Interviewer: The target is a bacterial Rrf2 family transcriptional regulator: MLRISDAASIGMHAMIYMAAWPGRLLATAEVAEALHVSEAHLSKVLQRLHRVGLVEAVRGPKGGFRLTVAPEECTLLRVFESIEGPLVESTCLLGLPKCDASDCCFGGVLAQVNRIVHEHLASTRLSDVSRIFGRVTGEKR

The starting design is an antibody Fv, numbered sequentially along each chain: VH: EVQLVESGGGLVKPGGSLRLSCAASGYTFNSQLFHWVRQAPGKGLEWIGYINVYSGKTHYNEKFKTRFTISVDKAKNSAYLQMNSLRAEDTAVYYCTRLFYTPDPHFYWGQGTLVTVSS VL: DIQMTQSPSSLSASVGDRVTITCRASEDIDDELAWYQQKPGKVPKLLIYDADELKTGVPSRFSGTGSGTDYTLTISSLQPEDVATYFCQQLGSNTYTFGQGTKLEIK

How does it sit?

Designer: The structures and outcomes here are all computed, not measured. Target Arg51 is surrounded by heavy-chain Leu33, Leu99 and Tyr101 and light-chain Leu91 and Tyr96, and forms salt bridges with light-chain Glu32 and Asp50. The heavy chain also covers target Val52, Gly53, Val69 and Glu81, while the light chain reaches Lys44, His50 and Arg59.

Interviewer: What does heavy-chain Leu99Asn + light-chain Gly92Asp do?

Designer: It ranks far lower than the parent, here the starting design. Leu99 packed against target Arg51, and the Gly92 backbone hydrogen-bonded to target Arg59. The variant has no reliable pose, so its contacts cannot say which substitution is responsible.

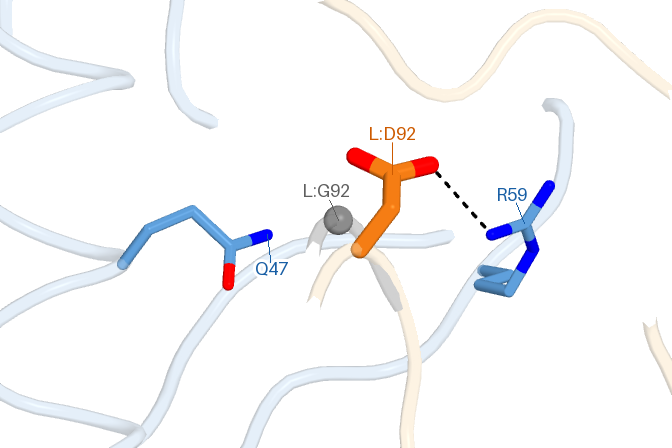
Light-chain Gly92Asp near target Gln47 and Arg59, with old side chains gray, new ones orange and target residues blue. Here and below, any dashes link polar atoms that lie close in one sampled model; the text follows the consensus of the predictions, so the two can differ.

Interviewer: And heavy-chain Pro103Gly + light-chain Asp31Gly?

Designer: That is predicted to be neutral, so the parent stays. Position 103 trades a faint touch on target Ile83 and Glu84 for one on Arg48, and position 31 loses only a marginal contact with target Lys44.

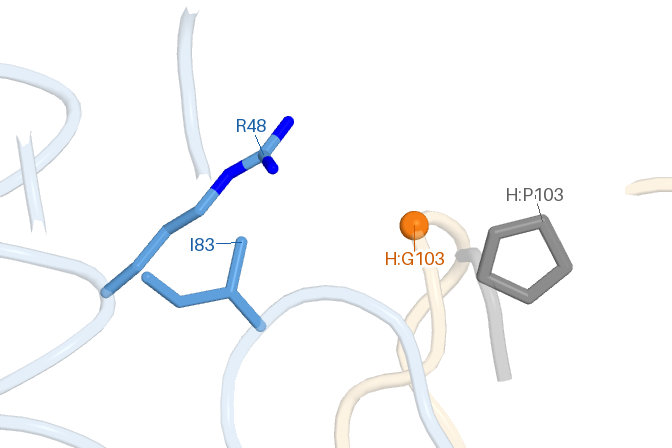
Heavy-chain Pro103Gly near target Arg48 and Ile83, with the old binder overlaid on the new pose.

Interviewer: What about heavy-chain Thr102Asn + Pro103Gly + light-chain Asp30Asn?

Designer: This ranks higher and becomes the parent. Gly103 makes a backbone hydrogen bond with target Glu84, although position 102 loosens its packing on target Pro86 and light-chain position 30 gives up its salt bridge to target Lys44. Glycine offers flexibility and a backbone NH that proline lacks, but it did not form this bond in the previous trial, so the credit belongs to the combination.

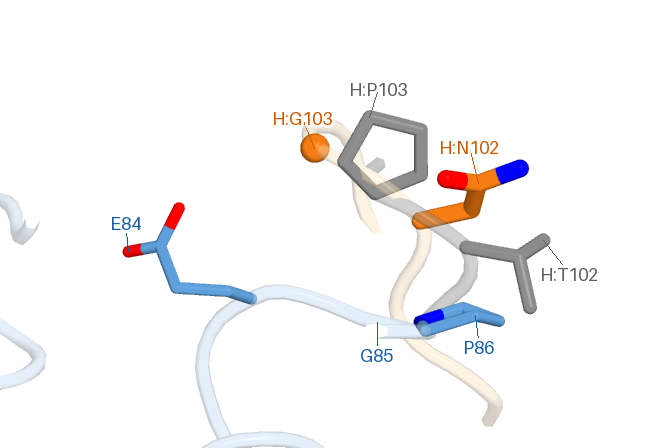
Heavy-chain Thr102Asn + Pro103Gly beside target Glu84, Gly85 and Pro86.

Interviewer: How does heavy-chain Gln32Val + Asn102His fare?

Designer: It is a large predicted loss. Val32 keeps the backbone bond to target Val52 but cannot replace glutamine's hydrogen bond to target Arg78. His102, like asparagine, only grazes the target. Heavy-chain Gly103 also loses target Glu84, and heavy-chain Leu33 leaves target Arg51, so the damage may be indirect.

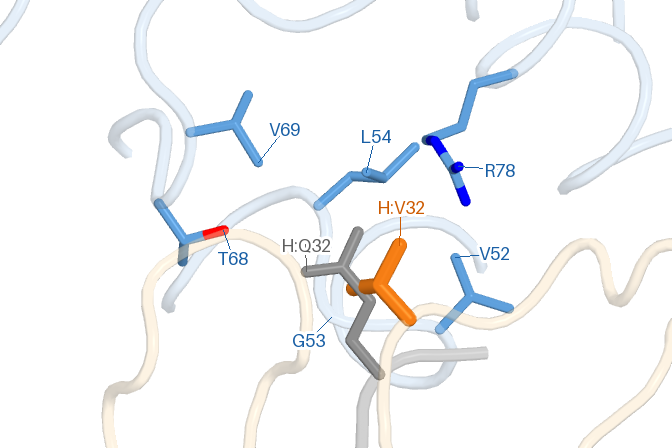
Heavy-chain Gln32Val near target Val52, Gly53, Leu54 and Arg78.

Interviewer: Take heavy-chain Leu33Pro + Tyr101Asn + Asn102Ile.

Designer: The design ranks lower. Ile102 takes over Tyr101's packing on target Arg48, Val52 and Ile83, while Asn101 moves to target Ser82 and Gly85. Tyrosine's hydrogen bond and Leu33's packing, both with target Arg51, disappear. Refilling the patch apparently does not compensate.

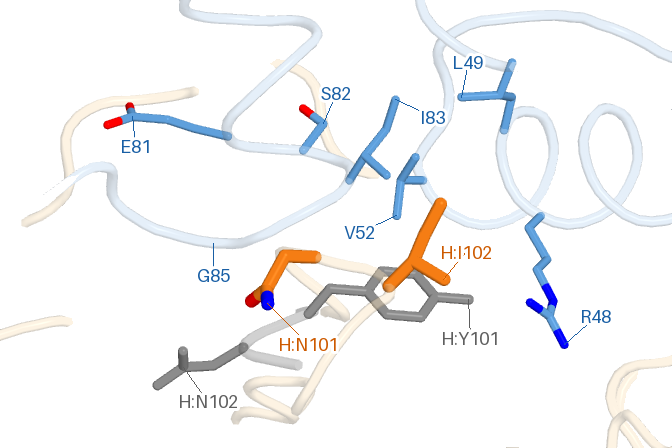
Heavy-chain Tyr101Asn + Asn102Ile near target Arg48, Val52, Ser82 and Ile83.

Interviewer: What comes of heavy-chain Tyr50Phe + light-chain Ser93Gly?

Designer: The ranking is essentially unchanged, and the parent stays. Tyr50 only brushed target His50, and phenylalanine makes no lasting contact. Gly93 gives up serine's packing on target Arg59. Neither the hydroxyl nor that packing appears essential.

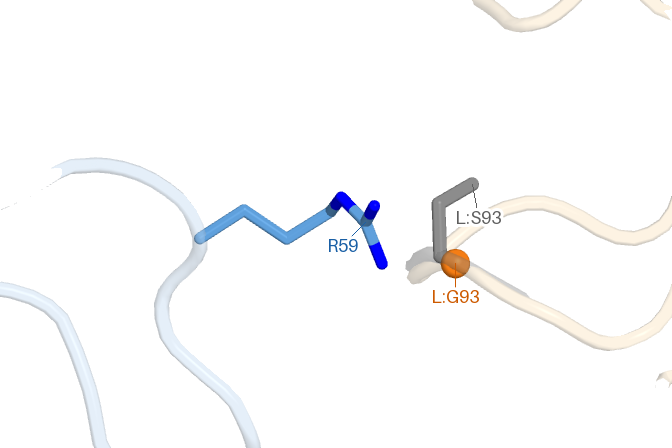
Light-chain Ser93Gly beside target Arg59.

Interviewer: And heavy-chain Phe29Lys + Gln32Leu?

Designer: A predicted gain, and both substitutions are carried forward. Position 29 exchanges packing on target Glu81 for a backbone hydrogen bond to target Arg78. Leu32 retains the contacts with target Val52 and Gly53. Like valine, it drops glutamine's bond to Arg78, so that alone is unlikely to explain the earlier loss. Heavy-chain Tyr54 also gains packing on target Thr68 and hydrogen bonds to Glu73 and the Ala70 backbone.

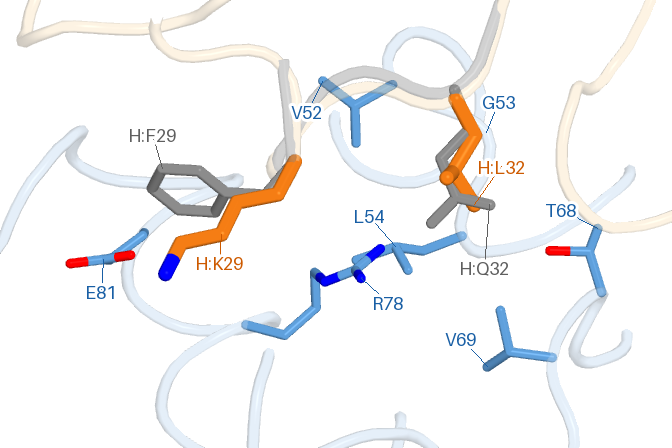
Heavy-chain Phe29Lys + Gln32Leu near target Val52, Gly53, Arg78 and Glu81.

Interviewer: What happens with heavy-chain Tyr101Leu + light-chain Asp50Tyr + Leu91Ala?

Designer: It is predicted to be strongly deleterious. Each substitution takes something from target Arg51: Tyr101's hydrogen bond, Asp50's salt bridge and most of Leu91's packing. Leu101 still covers target Arg48 and Val52, and the new tyrosine lies against target Gln47 and Arg48, but this packing seems a poor exchange for enclosing and neutralizing the arginine.

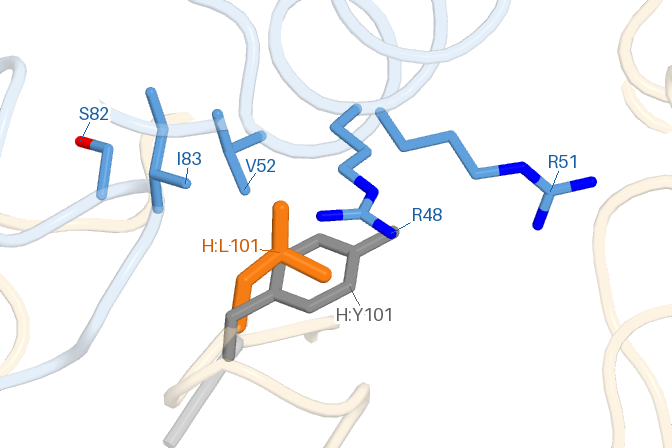
Heavy-chain Tyr101Leu near target Arg48, Arg51, Val52 and Ile83.

Interviewer: How about heavy-chain Asn30Ser + Asn52Met + light-chain Glu32Thr?

Designer: This ranks far lower. Ser30 stays against target Glu81 and Ser82 but loses the bond to the Glu81 backbone. Met52 packs on target Glu56 and Thr68 instead of hydrogen-bonding to the Gly53 backbone, and neighboring Tyr54 loses its new contacts. Thr32 cannot keep the salt bridge to target Arg51. This trial cannot separate those costs.

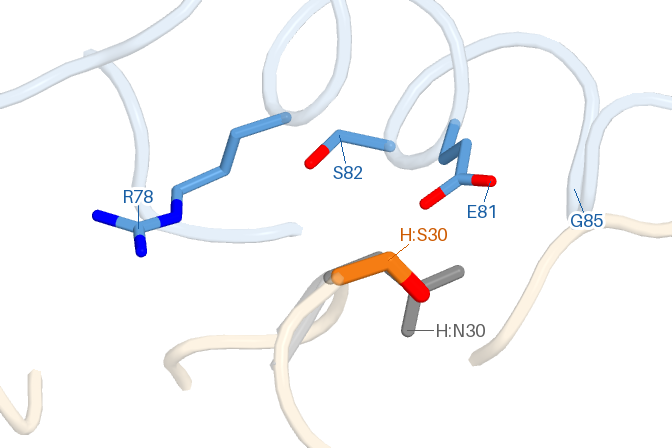
Heavy-chain Asn30Ser near target Glu81 and Ser82.

Interviewer: And heavy-chain Ser31Arg + Tyr54Ser?

Designer: The pair is a predicted loss. Ser31 barely met target Val52, and arginine finds no steady partner. Tyr54 lay across target Thr68 and Val69 and bonded to Ala70 and Glu73, whereas serine only bonds to the Thr68 backbone. It is probably too short to span that surface.

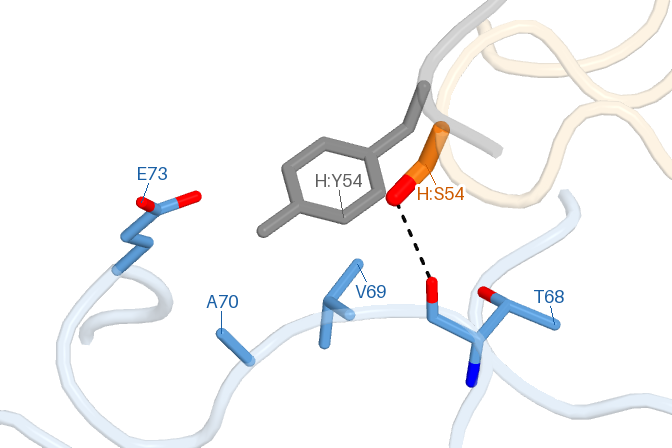
Heavy-chain Tyr54Ser beside target Thr68, Val69, Ala70 and Glu73.

Interviewer: Where does heavy-chain Tyr27Asn + Asn52Tyr land?

Designer: Far lower than the parent. Asn27 loses tyrosine's hydrogen bond to target Glu81 and its packing on Pro86. Tyr52 bonds to target His50 and packs on Gly53, Glu56 and Thr68, but the bond to the Gly53 backbone is gone again. Extra bulk here may be no substitute for a small, well-placed amide.

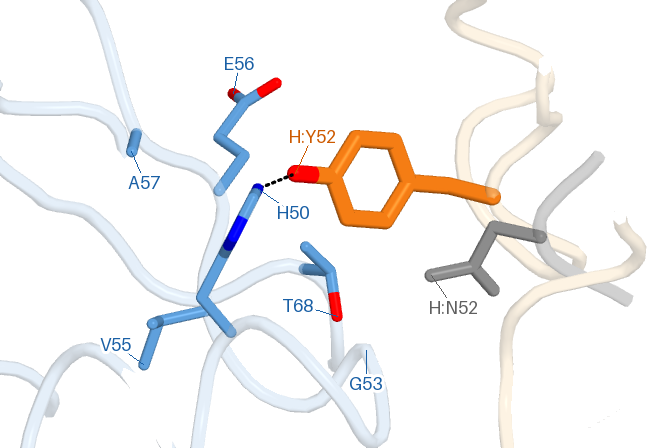
Heavy-chain Asn52Tyr near target His50, Gly53, Glu56 and Thr68.

Interviewer: What of heavy-chain Tyr50Ser + Asn52Leu + Tyr54Trp?

Designer: The predicted loss is large. Ser50 gives up only a slight touch on target His50. Leu52 is close to asparagine in size, but its side chain cannot hydrogen-bond to target Gly53. Trp54 packs against target Val69, Glu73, Cys74 and Arg78 without tyrosine's hydrogen bonds. Size and packing alone seem insufficient here.

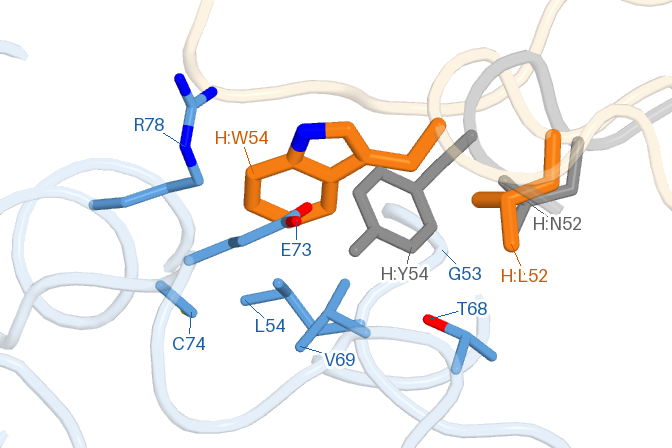
Heavy-chain Asn52Leu + Tyr54Trp near target Gly53, Thr68, Val69 and Glu73.

Interviewer: How does heavy-chain Asn30Gly + Ser55Asn compare?

Designer: It is predicted to be beneficial and becomes the parent. Gly30 gives up asparagine's packing and hydrogen bonds at target Glu81 and Ser82, while position 55 just grazes target Thr68 either way. Heavy-chain Leu33 gains packing on target Val52, but the contacts do not really explain the gain. They do suggest that Asn30's bonds are dispensable.

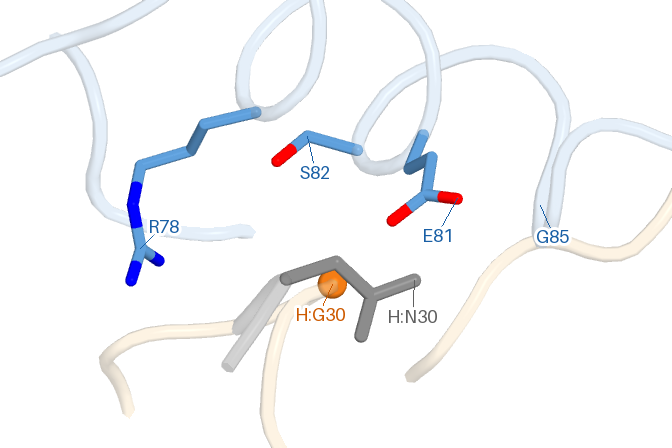
Heavy-chain Asn30Gly near target Glu81 and Ser82.

Interviewer: And light-chain Glu32Met + Ser93Arg?

Designer: It ranks about level, so the parent is kept. Met32 still packs on target Gln47 but loses the salt bridges to Lys44 and Arg51, and Arg93 puts a positive charge near target Arg59. A new backbone bond from light-chain Leu91 to target Arg51 may offset this. Glu32's charge looks optional, which points suspicion toward heavy-chain Asn52Met in the trial containing Glu32Thr.

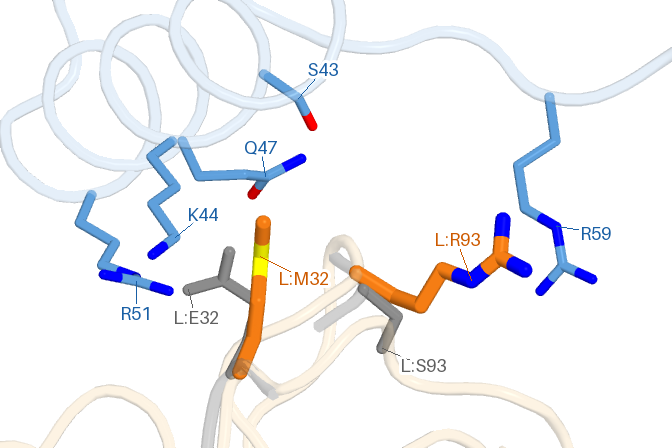
Light-chain Glu32Met + Ser93Arg near target Lys44, Gln47, Arg51 and Arg59.

Interviewer: What does heavy-chain Tyr101Lys + light-chain Gly92Ala do?

Designer: It is predicted to be deleterious. Ala92 preserves the backbone bond to target Arg59, so lysine is the likelier cause. It abandons tyrosine's packing on target Arg48 and Val52 and its bonds to Arg51 and Gly85, lying against Glu84 with its positive charge near Arg48. Heavy-chain Gly103 also loses its bond to target Glu84.

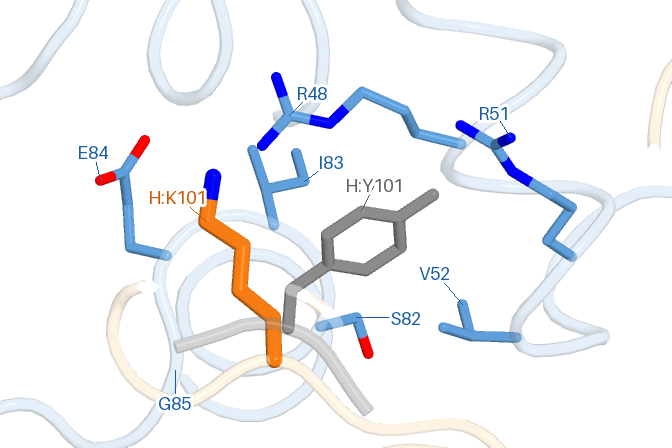
Heavy-chain Tyr101Lys near target Arg48, Arg51, Val52 and Glu84.

Interviewer: Which design comes out best?

Designer: The one carrying heavy-chain Phe29Lys + Asn30Gly + Gln32Leu + Ser55Asn + Thr102Asn + Pro103Gly and light-chain Asp30Asn. It ranks far higher than the start, with a confidently predicted interface.

Its sequence is: VH: EVQLVESGGGLVKPGGSLRLSCAASGYTKGSLLFHWVRQAPGKGLEWIGYINVYNGKTHYNEKFKTRFTISVDKAKNSAYLQMNSLRAEDTAVYYCTRLFYNGDPHFYWGQGTLVTVSS VL: DIQMTQSPSSLSASVGDRVTITCRASEDINDELAWYQQKPGKVPKLLIYDADELKTGVPSRFSGTGSGTDYTLTISSLQPEDVATYFCQQLGSNTYTFGQGTKLEIK

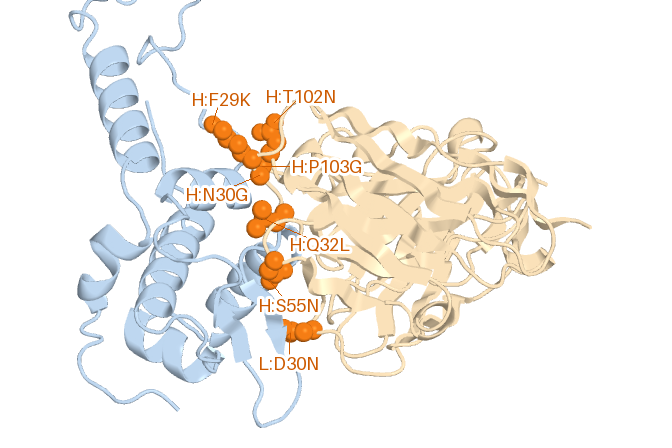
The final complex, with the target pale blue, the binder pale orange and side chains that differ from the start as orange spheres.

Interviewer: So what does this target want from a binder?

Designer: The predictions favor enclosing target Arg51 with leucines at heavy-chain 33 and 99 and light-chain 91, an acidic partner at light-chain 50, and tyrosine at heavy-chain 101, which both packs and hydrogen-bonds. They favor a small amide at heavy-chain 52 for the target Gly53 backbone, and tyrosine at heavy-chain 54 to span target Thr68 to Glu73. Every design replacing heavy-chain Asn52, Tyr54 or Tyr101 ranks lower, though always alongside other substitutions.

Backbone bonds complete the favored arrangement: heavy-chain Lys29 to target Arg78, Leu32 to Val52 and Gly103 to Glu84. Light-chain positions 32 and 93 look more tolerant. The predictions argue against stripping away Arg51's partners, placing positive charge near target Arg48, and trading the hydrogen bonds at heavy-chain 52, 54 and 101 for packing alone.